A three-helix minibinder against a Plasmodiidae high mobility group protein

The binder covers a broad, mostly helical surface of a high mobility group protein from Plasmodiidae, where hydrophobic and aromatic patches lie among lysines and arginines. No binder described here has been made or assayed, and all structures and binding effects are computed.

Target sequence: MYIYYILSSVLYMSSYIFYEFVSKQIDKMATKTQKKVIKKQNKKKKKDPLAPKRALSAYMFYVKDKRLEIIQERPELAKEVAQVGKLIGEAWGQLTPAQKAPYEKKAELDKVRYSKEIEEYRKTKE

Starting binder, 66 residues: DDEALERIEEYATILVGAAVINPEEVVEEVKEWIEDIREEYDDPDIDELVDELLELAEEVERRFAR

The binder's first helix lies against target Tyr59, Met60, Val63 and the stretch from Ala82 to Trp92. Its second helix meets the target loop around Arg54, and its third follows the target from Phe18 to Lys36. Each mutant is built on, and compared with, the best design so far. Substituted positions always belong to the binder, and the partners they contact to the target.

1. Ile14→Ala/Trp33→Tyr. In the first helix, Ile14 rests against target Tyr59, Met60 and Val63; in the second, Trp33 lies on Arg54, Leu56 and Met60. The mutant is predicted to bind far better, and both substitutions are carried forward. Ala14 still touches Met60 and Val63, and its backbone hydrogen-bonds to Tyr59. Tyr33 keeps the tryptophan's partners and adds hydrogen bonds to the backbone of target Ala55 and Ser57. The smaller residue may let the helix settle closer while the hydroxyl anchors the loop, though their contributions cannot be separated.

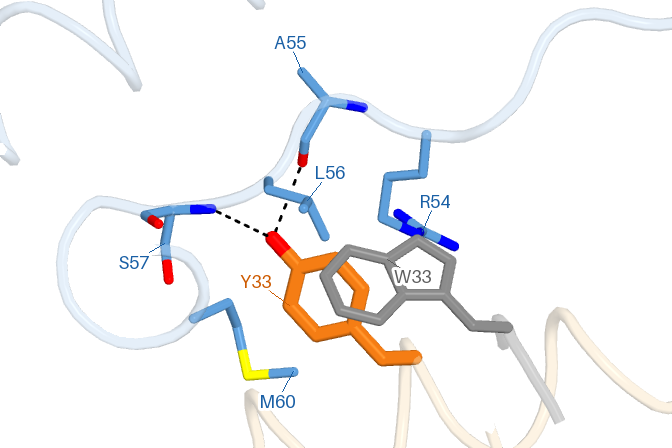
Trp33→Tyr beside target Arg54, Ala55, Leu56, Ser57 and Met60, with the old side chain gray, the new one orange and target residues blue. These views use one predicted model apiece and draw its polar contacts as dashes; the text goes by what most predictions agree on, which may be fewer bonds.

2. Glu10→Asp/Leu56→Gly. Glu10 touches target Lys64, and the binder's Leu56, in the third helix, sits against Val22, Gln25 and Ile26. Predicted binding is much worse. Asp10 forms a salt bridge with Arg67, Gly56 only grazes Phe18 and Phe21, and the binder shifts position. Glycine probably both empties a hydrophobic contact and destabilizes the helix.

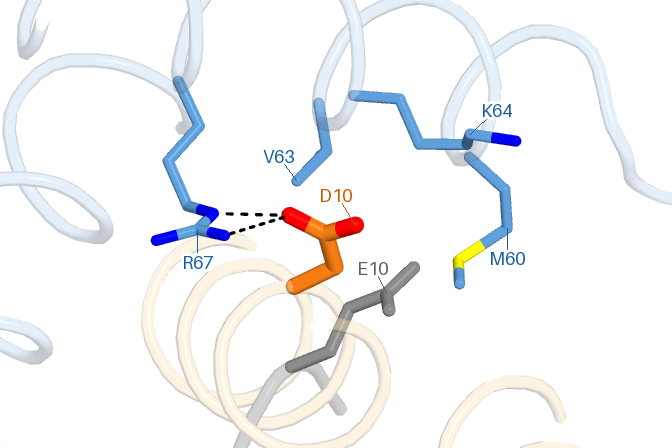
Glu10→Asp with target Met60, Val63, Lys64 and Arg67.

3. Glu29→His/Ile46→Leu. Glu29, in the second helix, hydrogen-bonds to target Ser57, while Ile46 has no stable partner. The pair is predicted to be harmful. His29 scarcely reaches Ser57 and Leu46 remains unengaged, making the lost hydrogen bond the more evident explanation.

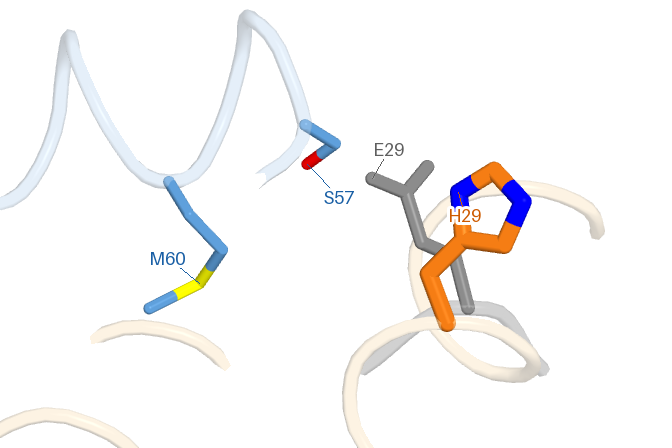
Glu29→His near target Ser57 and Met60.

4. Glu6→Gly/Ala18→Ile/Asp42→Gly. Glu6 forms a salt bridge with target Arg67, the backbone of Ala18 bonds to Tyr59, and Asp42, in a binder loop, touches Lys47. This mutant is predicted to bind far more weakly. Ile18 contacts Tyr59 without the hydrogen bond, the glycines make little or no contact, and binder Tyr41 leaves target Lys46. Crowding at Tyr59 and added flexibility are both plausible causes.

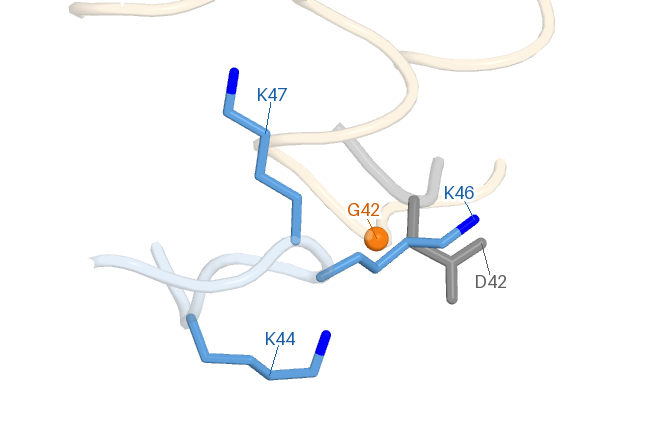
Asp42→Gly beside target Lys44, Lys46 and Lys47.

5. Ala14→Gly/Tyr41→Val. Ala14 bonds to target Tyr59 and touches Met60 and Val63, and Tyr41 leans on Lys46. The substitutions are predicted to be very harmful. Gly14 retains only the backbone bond, Val41 finds no lasting partner, and the binder moves. Position 14 may need at least a methyl group, although the missing aromatic ring could matter too.

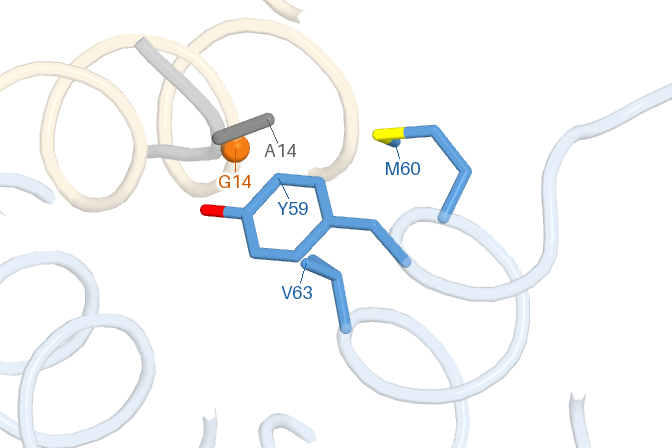
Ala14→Gly with target Tyr59, Met60 and Val63.

6. Val20→Leu/Glu29→Asp/Val30→Thr. Val20 contacts target Tyr19, Lys86 and Glu90, Glu29 bonds to Ser57, and Val30 brushes Tyr59 and Met60. The mutant is predicted to bind much worse. Leu20 exchanges Tyr19 for Tyr16, Thr30 is only marginally in contact with Met60, and binder Ile21 loses Tyr59. Asp29 keeps the charge but not the hydrogen bond, suggesting that reach matters there.

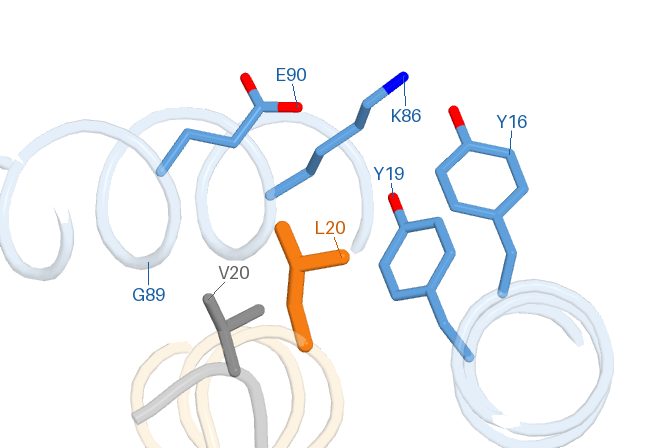
Val20→Leu among target Tyr16, Tyr19, Lys86, Gly89 and Glu90.

7. Ala19→Val/Glu52→Asp. Ala19 has no stable contact, and Glu52, in the third helix, lies against target Met29. The mutant is predicted to bind more tightly and becomes the best design so far. Val19 just reaches Val22, and Asp52 forms a salt bridge with Lys32. Binder Ile8 now meets Met29, and binder Leu49 gains Lys32 and Lys36, so the shorter acid may allow a closer fit, though Val19 could share the credit.

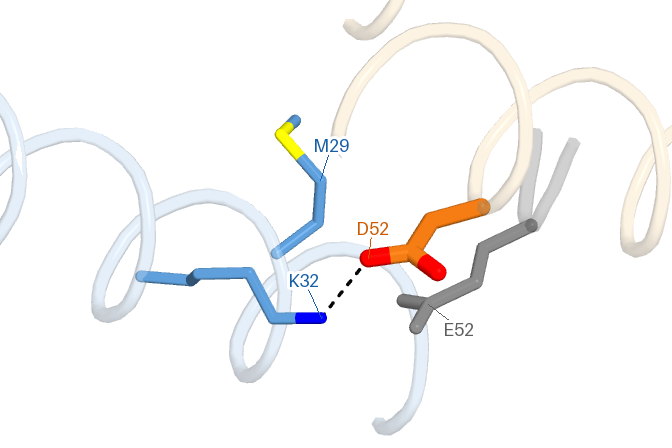
Glu52→Asp beside target Met29 and Lys32.

8. Glu6→Tyr/Val26→Trp. Glu6 pairs with target Arg67, and Val26, in the second helix, touches Tyr59. The combination is predicted to be harmless but brings no gain, and is not kept. Tyr6 lies against Arg67, Trp26 reaches both Tyr59 and Trp92, and binder Glu10 gains a salt bridge to Lys64. These contacts may simply offset the lost charge pair.

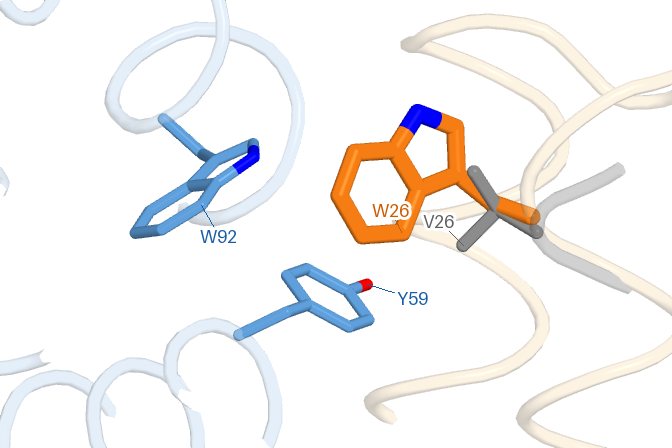
Val26→Trp with target Tyr59 and Trp92.

9. Asp1→Asn/Leu5→Ala/Ile8→Leu. At the binder's N-terminus, Asp1 grazes target Lys43, Leu5 covers Thr33 and Val37, and Ile8 touches Met29. Binding is predicted to be far weaker. None of the new residues holds a contact. The likely cost is lost hydrophobic packing, since alanine is short and leucine branches differently from isoleucine.

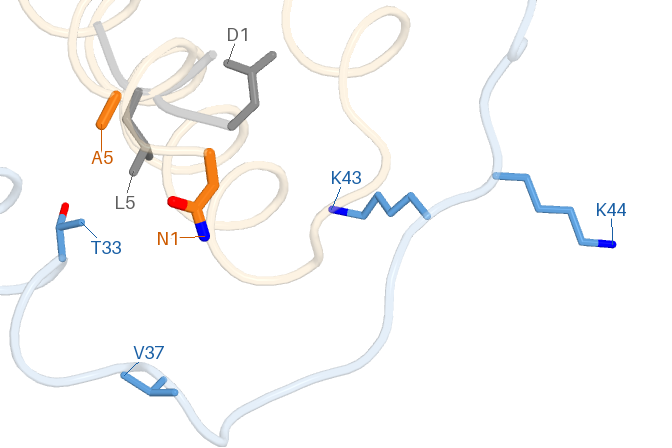
Leu5→Ala and Asp1→Asn near target Thr33, Val37, Lys43 and Lys44.

10. Glu6→Asp/Ile46→Ala. Glu6 is paired with target Arg67, and Ile46 by now touches Lys44. Predicted binding is essentially unchanged, and the best design so far stands. Asp6 hardly reaches Arg67 and Ala46 has no partner, which suggests that both original contacts are dispensable.

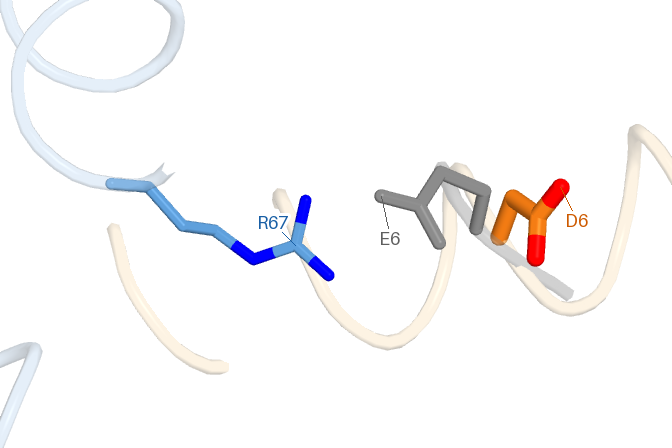
Glu6→Asp beside target Arg67.

11. Glu29→Arg/Val30→Gln. Glu29 bonds to target Ser57, and Val30 rests on Tyr59. The mutant is predicted to bind far worse. Gln30 still touches Tyr59, but Arg29 makes no stable contact. Like histidine and aspartate, arginine gives up the Ser57 bond, and it also brings positive charge toward a basic surface. The polar glutamine may add to the penalty.

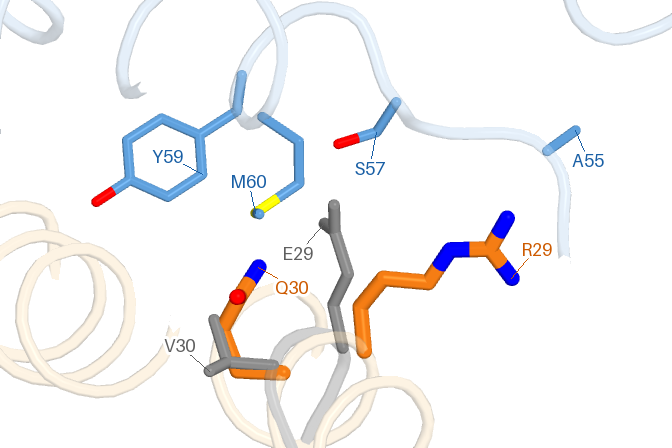
Val30→Gln and Glu29→Arg with target Ala55, Ser57, Tyr59 and Met60.

12. Asp1→Asn/Leu49→Tyr. Asp1 is at the fringe of target Lys43, while Leu49, in the third helix, nestles among Met29, Lys32, Thr33 and Lys36. These substitutions are predicted to be harmful. Neither new residue keeps a contact, the binder shifts, and its Leu5 leaves Thr33 and Val37. Tyrosine is probably too large for the leucine's niche.

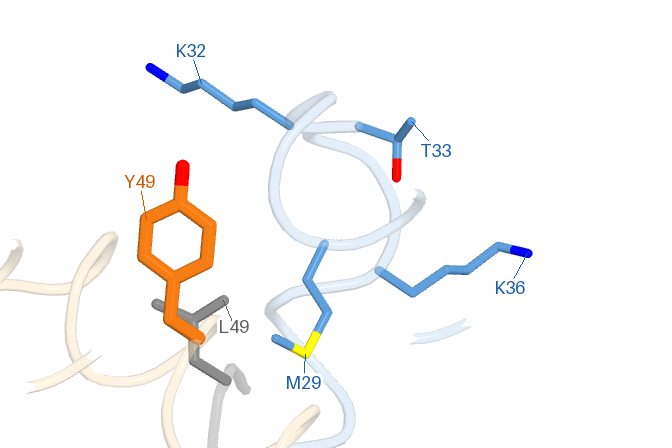
Leu49→Tyr among target Met29, Lys32, Thr33 and Lys36.

13. Glu6→Gly/Asp52→Asn. The two acids form salt bridges with target Arg67 and Lys32, respectively. The mutant is predicted to bind more weakly. Gly6 is almost out of contact, and Asn52 turns to Met29, which binder Ile8 loses. Because position 6 gave up its bridge harmlessly in mutants 8 and 10, the likelier causes are the neutralized Asp52 or a glycine within the helix.

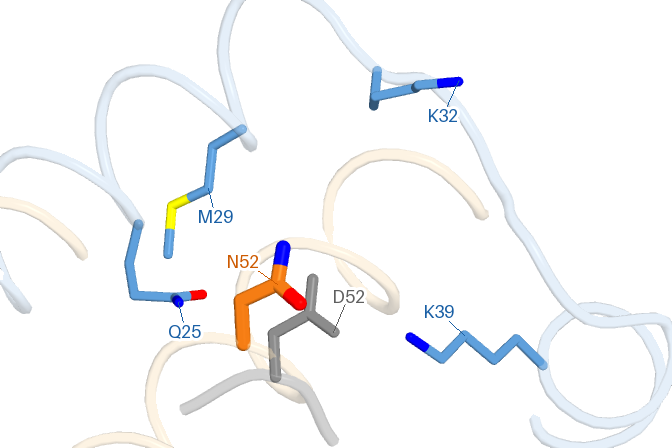
Asp52→Asn with target Gln25, Met29, Lys32 and Lys39.

14. Glu10→Leu/Thr13→Glu. Glu10 touches target Lys64, and Thr13 contacts Arg67 and Val84. Binding is predicted to be worse. Leu10 spreads over Met60, Val63 and Lys64, while Glu13 adds Val81 and takes over the Arg67 salt bridge from binder Glu6. The richer contacts do not explain the loss, though a carboxylate between valines may be costly to strip of water.

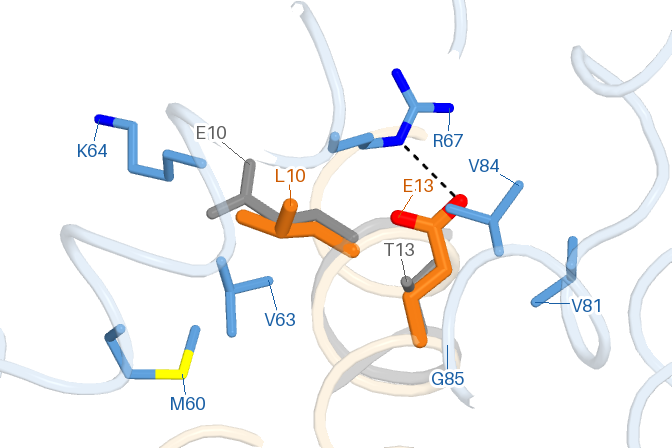
Thr13→Glu and Glu10→Leu with target Met60, Val63, Lys64, Arg67, Val81 and Val84.

15. Thr13→Glu/Val16→Trp. Thr13 lies on target Arg67 and Val84, and Val16 sits among Tyr19, Ile26, Ala82 and Gly85. The pair is predicted to be strongly harmful. Glu13 again bridges to Arg67, and Trp16 trades Tyr19 and Ile26 for Val22. Binder Ile8 and Leu49 also lose contacts, as if the large ring wedges the surfaces apart.

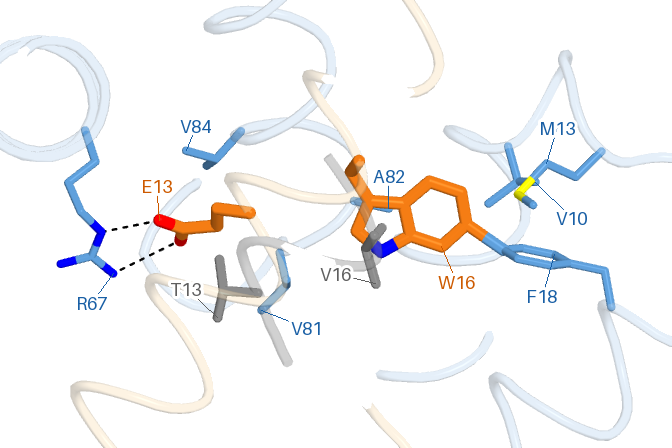
Val16→Trp and Thr13→Glu with target Phe18, Arg67, Val81, Ala82 and Val84.

16. Ala12→Val/Ala18→Ser. Ala12 lightly touches target Ile26, Met29 and Val81, and Ala18 bonds to Tyr59 through its backbone. The mutant is predicted to bind much more weakly. Ser18 preserves that bond, but Val12 contacts Ile6 and Val81 in a shifted arrangement, and binder Leu5 loses Thr33 and Val37. There may be little spare room at position 12, although serine cannot be excluded as a cause.

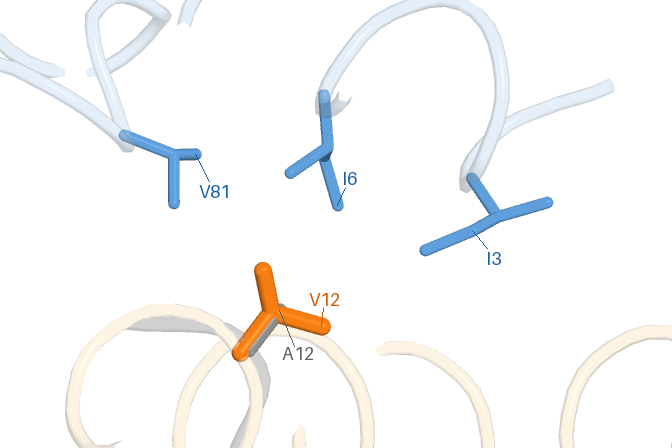
Ala12→Val with target Ile3, Ile6 and Val81, the old binder superimposed on the new pose.

17. Glu10→Asp/Asp36→Glu. Glu10 touches target Lys64, and Asp36, in the second helix, forms a salt bridge with Arg54. Though charge is conserved, the exchange is predicted to be harmful. Asp10 bridges to Lys64 and Arg67, while Glu36 touches Lys53 and bonds to the Arg54 backbone in place of the salt bridge. Binder Tyr33 also loses Arg54, so a loosened hold on this loop may be responsible.

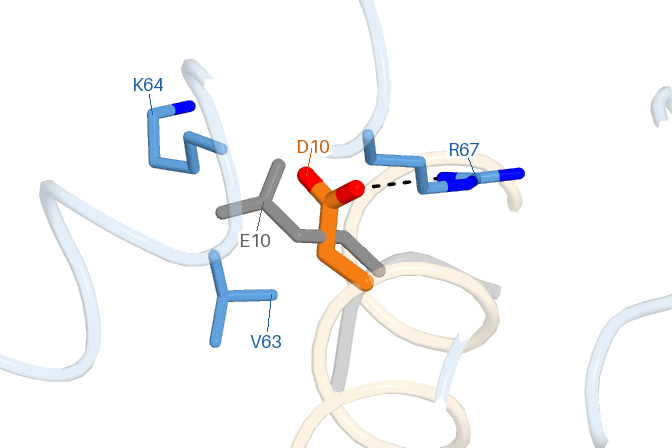
Glu10→Asp beside target Val63, Lys64 and Arg67.

18. Asp51→Glu/Glu59→Gln/Val60→Ile. In the third helix, Asp51 has no stable partner, Glu59 skims target Phe18 and Phe21, and Val60 touches Phe18. The mutant is predicted to bind better, and all three substitutions are kept. Glu51 remains unengaged, Gln59 settles against Phe21, Ile60 spans Phe18 and Val22, and binder Arg63 gains a hydrogen bond to Ser14. Less charge and slightly more hydrocarbon plausibly suit this aromatic patch, but no substitution is tested alone.

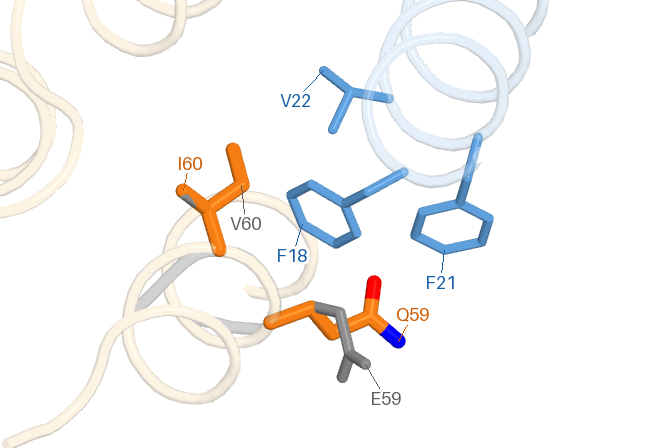
Val60→Ile and Glu59→Gln with target Phe18, Phe21 and Val22.

Mutant 18 is the best design overall. It carries Ile14→Ala/Ala19→Val/Trp33→Tyr/Asp51→Glu/Glu52→Asp/Glu59→Gln/Val60→Ile and is predicted to bind far better than the starting binder, with a confidently modelled interface.

Final sequence: DDEALERIEEYATALVGAVVINPEEVVEEVKEYIEDIREEYDDPDIDELVEDLLELAEQIERRFAR

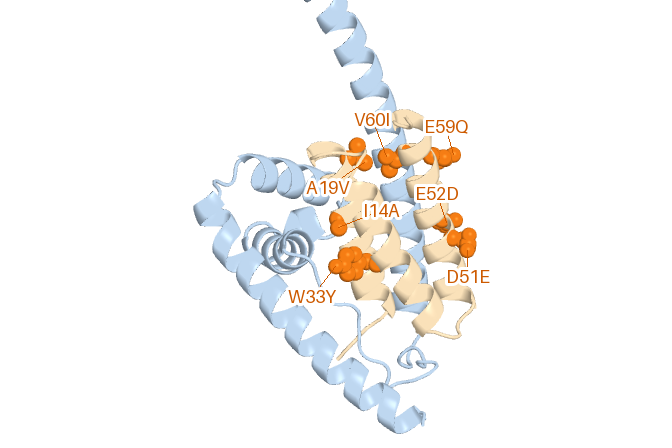
The final complex, with the target pale blue, the binder pale orange and side chains that differ from the start as orange spheres.

The predictions favor a close fit along the binder's first helix, with alanine at positions 12, 14 and 18, threonine at 13 and valine at 16. They favor aliphatic side chains at binder positions 5, 8, 49, 56 and 60 against the target helix from Phe18 to Val37, with neutral Gln59 beside target Phe21. The preferred polar anchors are binder Tyr33 on the backbone of target Ala55 and Ser57, Glu29 on Ser57, Asp36 on Arg54 and Asp52 on Lys32. Binder positions 6, 26 and 46 appear more tolerant.

Since every mutant combines substitutions, these preferences remain inferences. The predictions disfavor glycine in the helices, bulky aromatics at binder positions 16 and 49, replacement of Glu10 or Glu29, and an acid at 13, even where the change creates a new salt bridge.